# Fitting a nanobody to ribosomal protein uL29

A protein surface that mixes arginines with exposed nonpolar side chains poses a chemical problem. The nonpolar groups need covering, while each arginine offers both a greasy stalk and a charged tip that needs water or a polar partner. The target here, large ribosomal subunit protein uL29 from Bacteroidota, presented such a surface on its helices.

Target sequence: MKKKGMDLKDLTLQELQDKLQEERASLTRMRFDHAVSPIESPADLNRKRKDVARVLTELRARELNANNAQ

Starting nanobody: QVQLVESGGGLVQAGGSLRLSCAASGFPVSLGDSGWYRQAPGKEREFVAAILARNGYPYYADSVKGRFTISRDNAKNTVYLQMNSLKPEDTAVYYCAVMRETGGSAGSYEVYWGQGTQVTVSS

This is the structural model for those sequences.
Amino acid sequence: MKKKGMDLKDLTLQELQDKLQEERASLTRMRFDHAVSPIESPADLNRKRKDVARVLTELRARELNANNAQ
Amino acid sequence: QVQLVESGGGLVQAGGSLRLSCAASGFPVSLGDSGWYRQAPGKEREFVAAILARNGYPYYADSVKGRFTISRDNAKNTVYLQMNSLKPEDTAVYYCAVMRETGGSAGSYEVYWGQGTQVTVSS
Repeated sequence: MKKKGMDLKDLTLQELQDKLQEERASLTRMRFDHAVSPIESPADLNRKRKDVARVLTELRARELNANNAQ
Repeated sequence: QVQLVESGGGLVQAGGSLRLSCAASGFPVSLGDSGWYRQAPGKEREFVAAILARNGYPYYADSVKGRFTISRDNAKNTVYLQMNSLKPEDTAVYYCAVMRETGGSAGSYEVYWGQGTQVTVSS
């Protein structure tokens, strides 16, 4: 199985910021879609929420490392 | 208590433009993601565009990208959809939606819908 989403450490800061924007937009779209048709399981929403959290965690780690390197 | 009222729909020729407005009350649109959905006869309600509360970032369905622009005016508590280069396929009832996060670790939220405004694009 490929390490999908687990390669955040290979992304640049700009790529991480872009990915955060994409994941947040995707989550917003999924939440609206679920309100239109609540047929799907909430597991997909939880997975996307965790995807957003993983990107935020990496961005915060980058910010802390940059501050410490000063 | 949250109410959304769409306006600006109407009949327009293909290639024309319309601007939809969604006036919100009971909730500041700056605090929740907003969007537009549409429903053509006999079809499910489908995504058109959304704008993120956090930074005003807009995103669009592929079918409207480059033609439609979502925006908001926080002072008027209103969300807009500028629709250019309209096609007969854009004919639908357009619904405004606003998402209110209700808090908690589970990421709870509520979605509020307007009553819809009809857009008809004649060929």

All structures and changes in binding came from computation, with no measurement behind them. Numbering runs sequentially along each chain and follows no antibody scheme.

In the starting model, the nanobody's framework and third binding loop, CDR3, surrounded target Phe32 and Val36. CDR3 also met target Arg31, while CDR1 touched target Thr28 and CDR2 lay along the target helix from Gln21 to Arg29. Each step mutated the parent, meaning the best nanobody so far, and was compared with it.

## Step 1: Tyr59Asn

The Tyr59Asn variant was predicted to bind the target better. In CDR2, tyrosine had packed against target Ala25, Thr28 and Arg29 and hydrogen-bonded to the backbone of Ala25 and Arg29. The smaller asparagine kept only the Ala25 contact, but binder Leu52 reached target Arg24, and binder Asn55 gained a hydrogen bond to target Gln21. Removing tyrosine may have let the loop settle more comfortably. This variant became the parent.

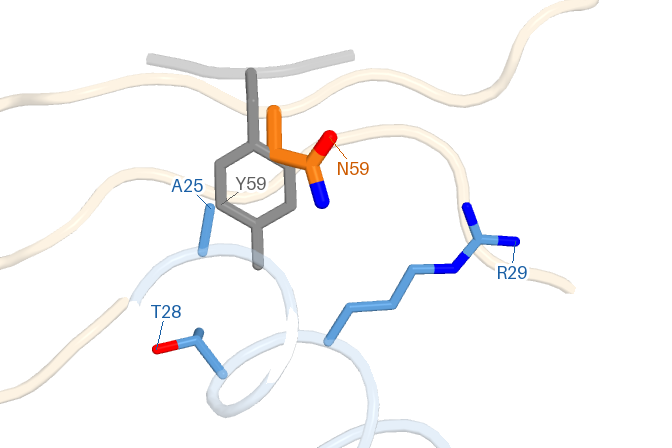
Tyr59Asn beside target Ala25, Thr28 and Arg29, with the old side chain gray, the new one orange and target residues blue. Here and below, any dashes link polar atoms that lie close in one sampled model; the description keeps to bonds found in a majority of the models.

## Step 2: Arg54Ser + Asn59Tyr

With Arg54Ser + Asn59Tyr in place, the modelled binder held the target more loosely. Serine replaced a close approach of like charges with a hydrogen bond to target Arg24, but gave up arginine's packing there. The restored tyrosine still touched target Ala25 and bonded to the Gln21 backbone, while binder Tyr57 lost Ala25. The result agreed with step 1, although either mutation could have been responsible. The parent was kept.

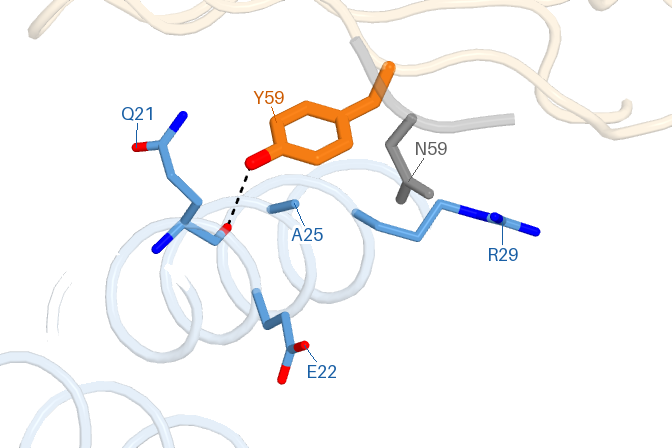
Asn59Tyr with target Gln21, Glu22, Ala25 and Arg29.

## Step 3: Gly35Asn + Gly107Pro

Under Gly35Asn + Gly107Pro, predicted binding fell steeply. Gly35 in CDR1 had grazed target Phe32, and Gly107 in CDR3 had lain at the edge of target Arg31 and Arg49. The variant could not be placed reliably, so its contacts were unknown. Asparagine may have crowded Phe32, or proline's rigid backbone may have distorted CDR3. Both mutations were dropped.

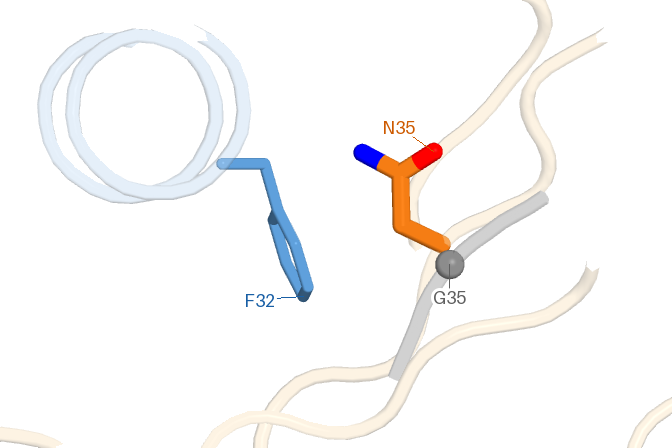
Gly35Asn next to target Phe32.

## Step 4: Asn55Arg + Val111Ala

In the calculations, Asn55Arg + Val111Ala appeared to compromise binding. Arginine in CDR2 lost asparagine's hydrogen bond to target Gln21. In CDR3, valine had covered target Phe32 and Ala35, whereas alanine scarcely reached Ala35. Binder Asp33 gained a salt bridge to target Arg24, but binder Arg54 left that residue and Tyr109 lost its bond to the target Arg31 backbone. Uncovering the nonpolar patch was one plausible cost, and the parent stayed.

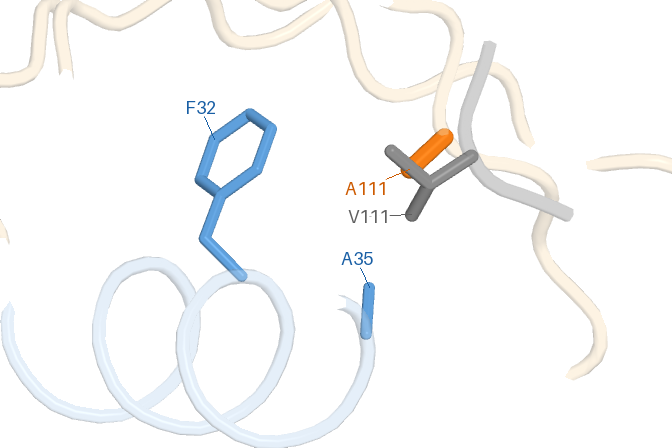
Val111Ala with target Phe32 and Ala35.

## Step 5: Ser108Asp + Tyr109Phe

Relative to the parent, Ser108Asp + Tyr109Phe left the computed association essentially unaltered. Aspartate, like serine, only brushed target Arg31. Phenylalanine lacked tyrosine's hydrogen bond to the Arg31 backbone, but still packed on that residue and added target His34. Nearby in CDR3, the Gly104 and Ala106 backbones bonded to target Arg49 and Arg31 respectively, and Ala106 met target Leu45. Gains and losses may have cancelled, and the pair was not carried forward.

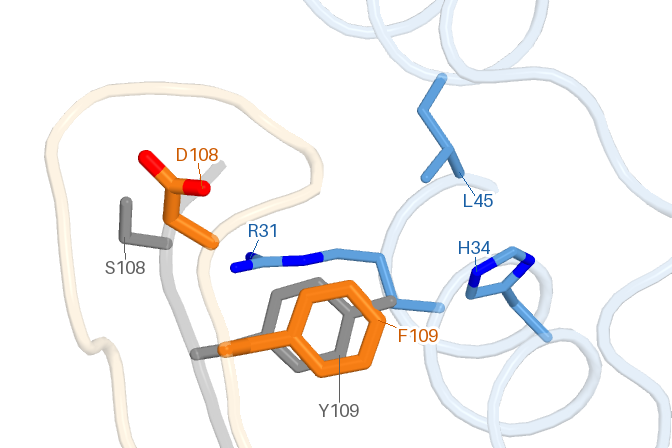
Ser108Asp + Tyr109Phe with target Arg31, His34 and Leu45.

## Step 6: Asn59Phe + Gly107Ala

The Asn59Phe + Gly107Ala variant bound the target better in the prediction. Phenylalanine extended the packing from target Ala25 to Thr28, offering a ring with no hydroxyl to accommodate, though binder Tyr57 lost Ala25. Ala107 shifted toward target Pro42 and Leu45, touching them lightly, and the Gly104 and Ala106 contacts of step 5 reappeared.

Alanine restricts a backbone more than glycine does and may have steadied CDR3. Neither mutation was tested alone, so they entered the new parent with the credit shared.

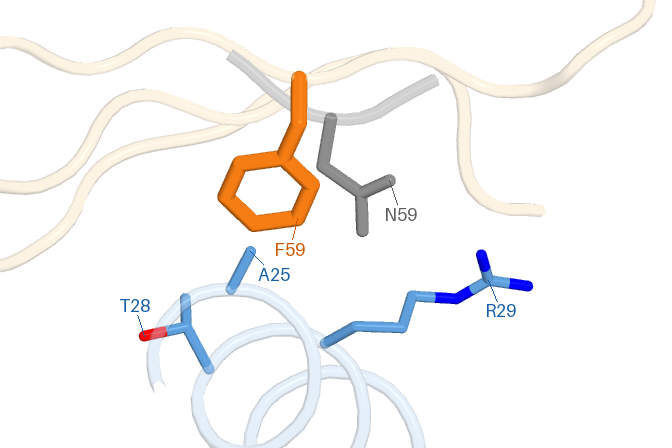
Asn59Phe with target Ala25, Thr28 and Arg29.

## Step 7: Phe59Tyr + Tyr109Val

Once Phe59Tyr + Tyr109Val was introduced, the binder was expected to grip more loosely. Tyr59 kept target Ala25 but traded Thr28 for Arg29, with no hydrogen bond to repay any burial of its hydroxyl. Val109 still packed on target Arg31 but could not make tyrosine's bond to its backbone. Either change might have contributed, and neither was kept.

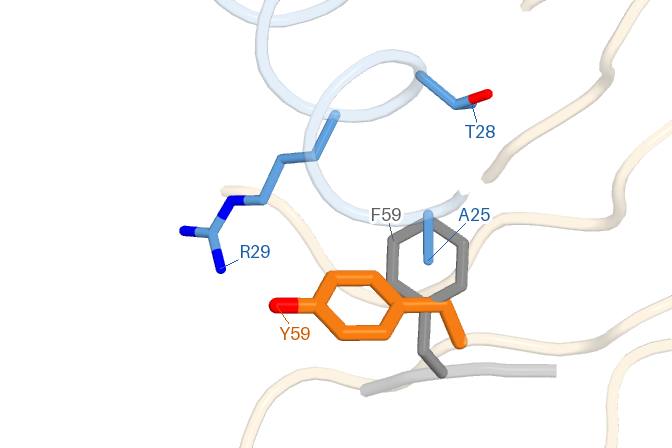
Phe59Tyr with target Ala25, Thr28 and Arg29.

## Step 8: Asn55Asp

With Asn55Asp, predicted binding stayed roughly where it was. Aspartate is close to asparagine in shape, can also accept a hydrogen bond, and preserved the one to target Gln21. Binder Tyr57 and Phe59 picked up target Ala25 and Arg29, respectively. The added negative charge formed no salt bridge, and the parent retained asparagine.

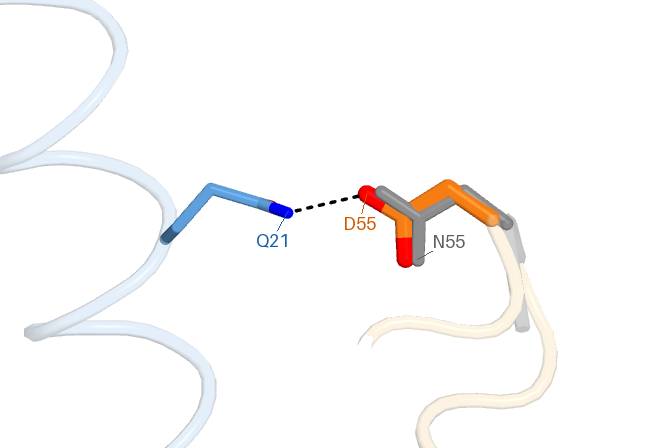
Asn55Asp beside target Gln21.

## Step 9: Asn55Gly + Val98Phe

According to the modelling, Asn55Gly + Val98Phe appeared neutral. Glycine gave up the bond to target Gln21, and Phe98 in CDR3 only skimmed target Phe32, as valine had. Binder Leu52 and Tyr57 gained target Ala25, while binder Asp33 and Arg54 lost their packing on target Phe32 and Arg24. The Gln21 bond therefore seemed dispensable, at least in this combination. The parent was unchanged.

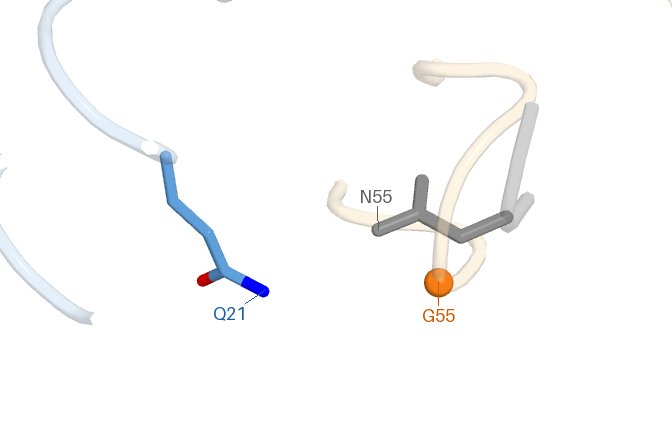
Asn55Gly beside target Gln21.

## Step 10: Arg54Ile + Ser108Glu

Compared with the parent, Arg54Ile + Ser108Glu strengthened the predicted association. Isoleucine preserved the packing on target Arg24 while removing the positive charge beside it, whereas serine in step 2 had sacrificed that packing. Glu108 remained on the fringe of target Arg31, though its charge may have suited this basic surface from a distance. Binder Ala106 also gained packing and a backbone hydrogen bond with target Asn46. The contributions could not be separated, and both mutations joined the parent.

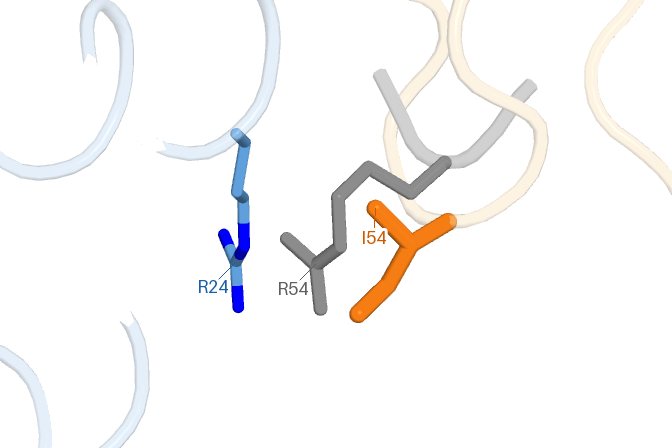
Arg54Ile against target Arg24.

## Step 11: Gly35Tyr + Ala106Asp

The Gly35Tyr + Ala106Asp variant was computed to bind far worse. No dependable pose emerged. In the parent, Gly35 lay beside target Phe32, while Ala106 nestled against target Leu45, Asn46 and Arg49 and bonded through its backbone to Arg31 and Asn46. A bulky ring at one position or a carboxylate at the other could have disrupted the fit. Both were discarded.

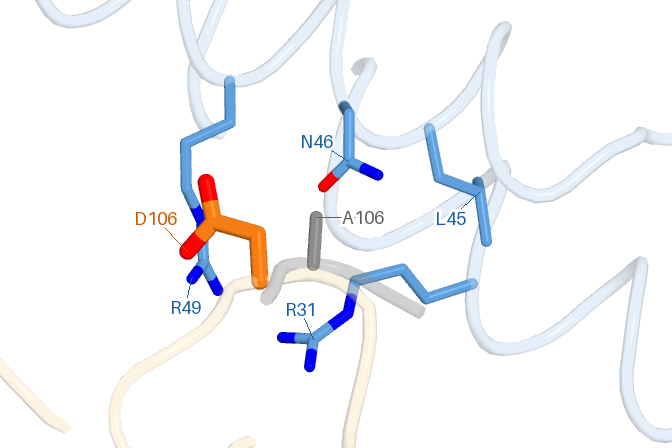
Ala106Asp, laid onto the parent's pose, with target Arg31, Leu45, Asn46 and Arg49.

## Step 12: Ala106Gln + Tyr109Asp

Carrying Ala106Gln + Tyr109Asp, the binder attached more loosely in the model. Glutamine reduced alanine's network to a hydrogen bond with target Asn46. Asp109 still packed on target Arg31 and formed salt bridges to Arg31 and Arg49, but lost tyrosine's backbone bond and its Leu45 contact. Binder Gly104 and Ala107 also let go of target Arg49 and Pro42. The charge pairs apparently did not compensate for a poorer loop fit, and the parent stood.

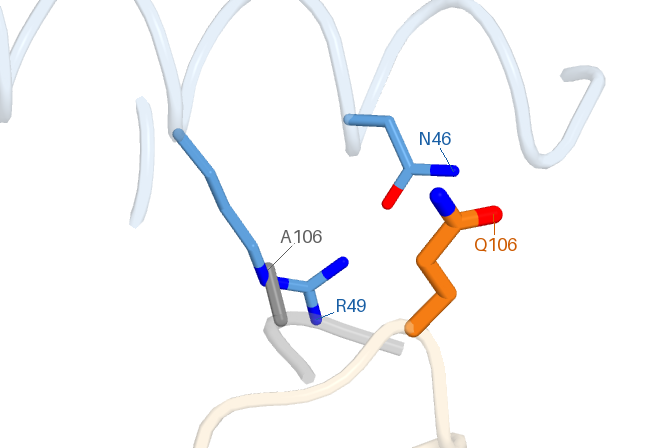
Ala106Gln with target Asn46 and Arg49, the parent laid onto the variant's pose.

## Step 13: Phe59Tyr + Ala106Glu

For Phe59Tyr + Ala106Glu, expected binding dropped sharply. Tyr59 again exchanged target Thr28 for Arg29, while binder Leu52 and Tyr57 gained Ala25. Glu106 kept the backbone bond to target Arg31 and the packing on Arg49, and added a salt bridge to Arg31, but lost Leu45 and Asn46. Binder Gly104, Ala107 and Tyr109 each shed a contact too, suggesting that the longer side chain displaced CDR3, though tyrosine may have shared the blame. The variant was set aside.

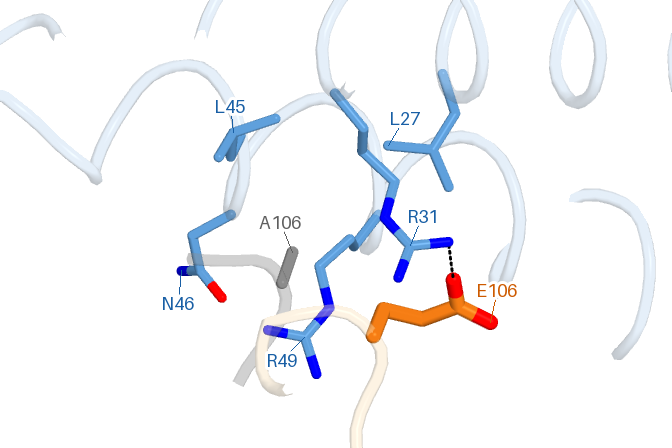
Ala106Glu among target Leu27, Arg31, Leu45, Asn46 and Arg49.

## Step 14: Tyr109Asp

On its own, Tyr109Asp appeared to impair binding in the prediction. Aspartate made a salt bridge with target Arg31, at the expense of tyrosine's packing on Arg31 and Leu45 and its bond to the Arg31 backbone. Binder Ala106 also lost its backbone bonds and its packing on target Asn46. The ring thus seemed to support the surrounding loop as well as touch the target. Tyrosine stayed.

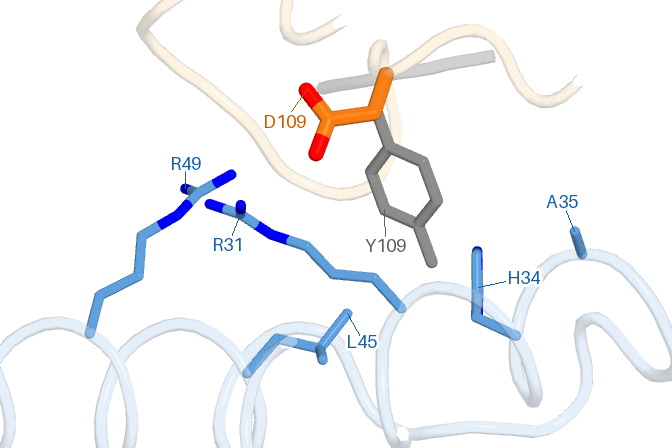
Tyr109Asp with target Arg31, His34, Ala35, Leu45 and Arg49.

## Step 15: Leu52Ser

Against the parent, Leu52Ser greatly weakened the modelled association. Leucine in CDR2 had rested on target Arg24 and Thr28, whereas the short, polar serine made no lasting contact. A new salt bridge from binder Glu101 to target Arg49 did not offset this. As a lone mutation, it gave direct evidence for the value of leucine, probably as nonpolar bulk against the helix. The parent was retained.

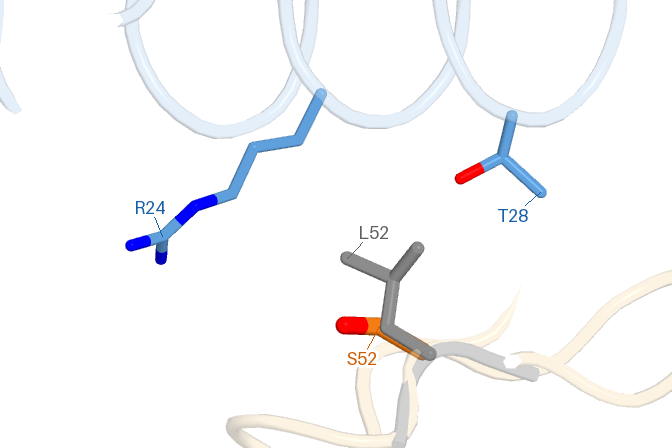
Leu52Ser facing target Arg24 and Thr28.

## Step 16: Gly35Glu + Leu52Gln

The Gly35Glu + Leu52Gln variant was predicted to bind much worse. Its position on the target was too uncertain for contacts to be read. Glutamate would have brought bulk and charge beside target Phe32, and glutamine would have put a polar amide where leucine met target Arg24 and Thr28. Either could have been damaging, and neither was adopted.

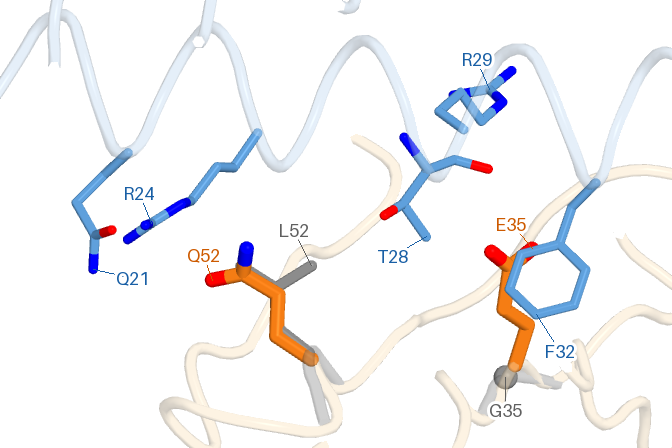
Gly35Glu + Leu52Gln, laid onto the parent's pose, with target Gln21, Arg24, Thr28, Arg29 and Phe32.

## The resulting nanobody

The best design was the one from step 10, which differed from the start by Arg54Ile + Tyr59Phe + Gly107Ala + Ser108Glu. It was predicted to bind far better than the starting nanobody, with moderate confidence in the modelled interface.

Final sequence: QVQLVESGGGLVQAGGSLRLSCAASGFPVSLGDSGWYRQAPGKEREFVAAILAINGYPFYADSVKGRFTISRDNAKNTVYLQMNSLKPEDTAVYYCAVMRETGGSAAEYEVYWGQGTQVTVSS

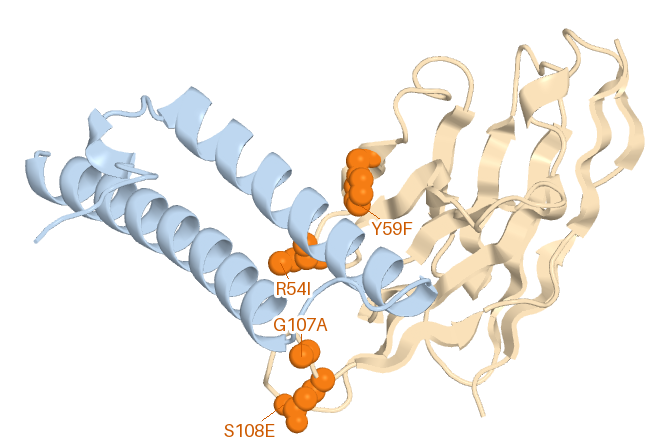
The final complex, with the target pale blue, the binder pale orange and side chains that differ from the start as orange spheres.

## What this target wants from a binder

The predictions favored nonpolar cover along the target helix from Arg24 to Thr28. Binder Leu52 had the clearest support, accompanied by uncharged Ile54 and by Phe59 in preference to tyrosine. Position 55 was more forgiving.

Around target Phe32, Ala35 and Val36, the favored model used binder Tyr37, Arg45, Ala97, Met99, Val111 and Trp113, with binder Asp33 bonding to target Thr28. Most of these were never varied. Glycine looked safest at binder position 35, since every variant replacing it lost a reliable pose, though always alongside another mutation.

Near target Arg31, Leu45, Asn46 and Arg49, the predictions favored a close-fitting CDR3, with small alanines at 106 and 107, an aromatic ring at 109, and backbone hydrogen bonds. Acidic residues fitted at binder 101, which paired with target Arg31, and at the peripheral 108. The changes to avoid were shrinking Leu52, enlarging Gly35 or Ala106, and giving up snug packing to gain a salt bridge.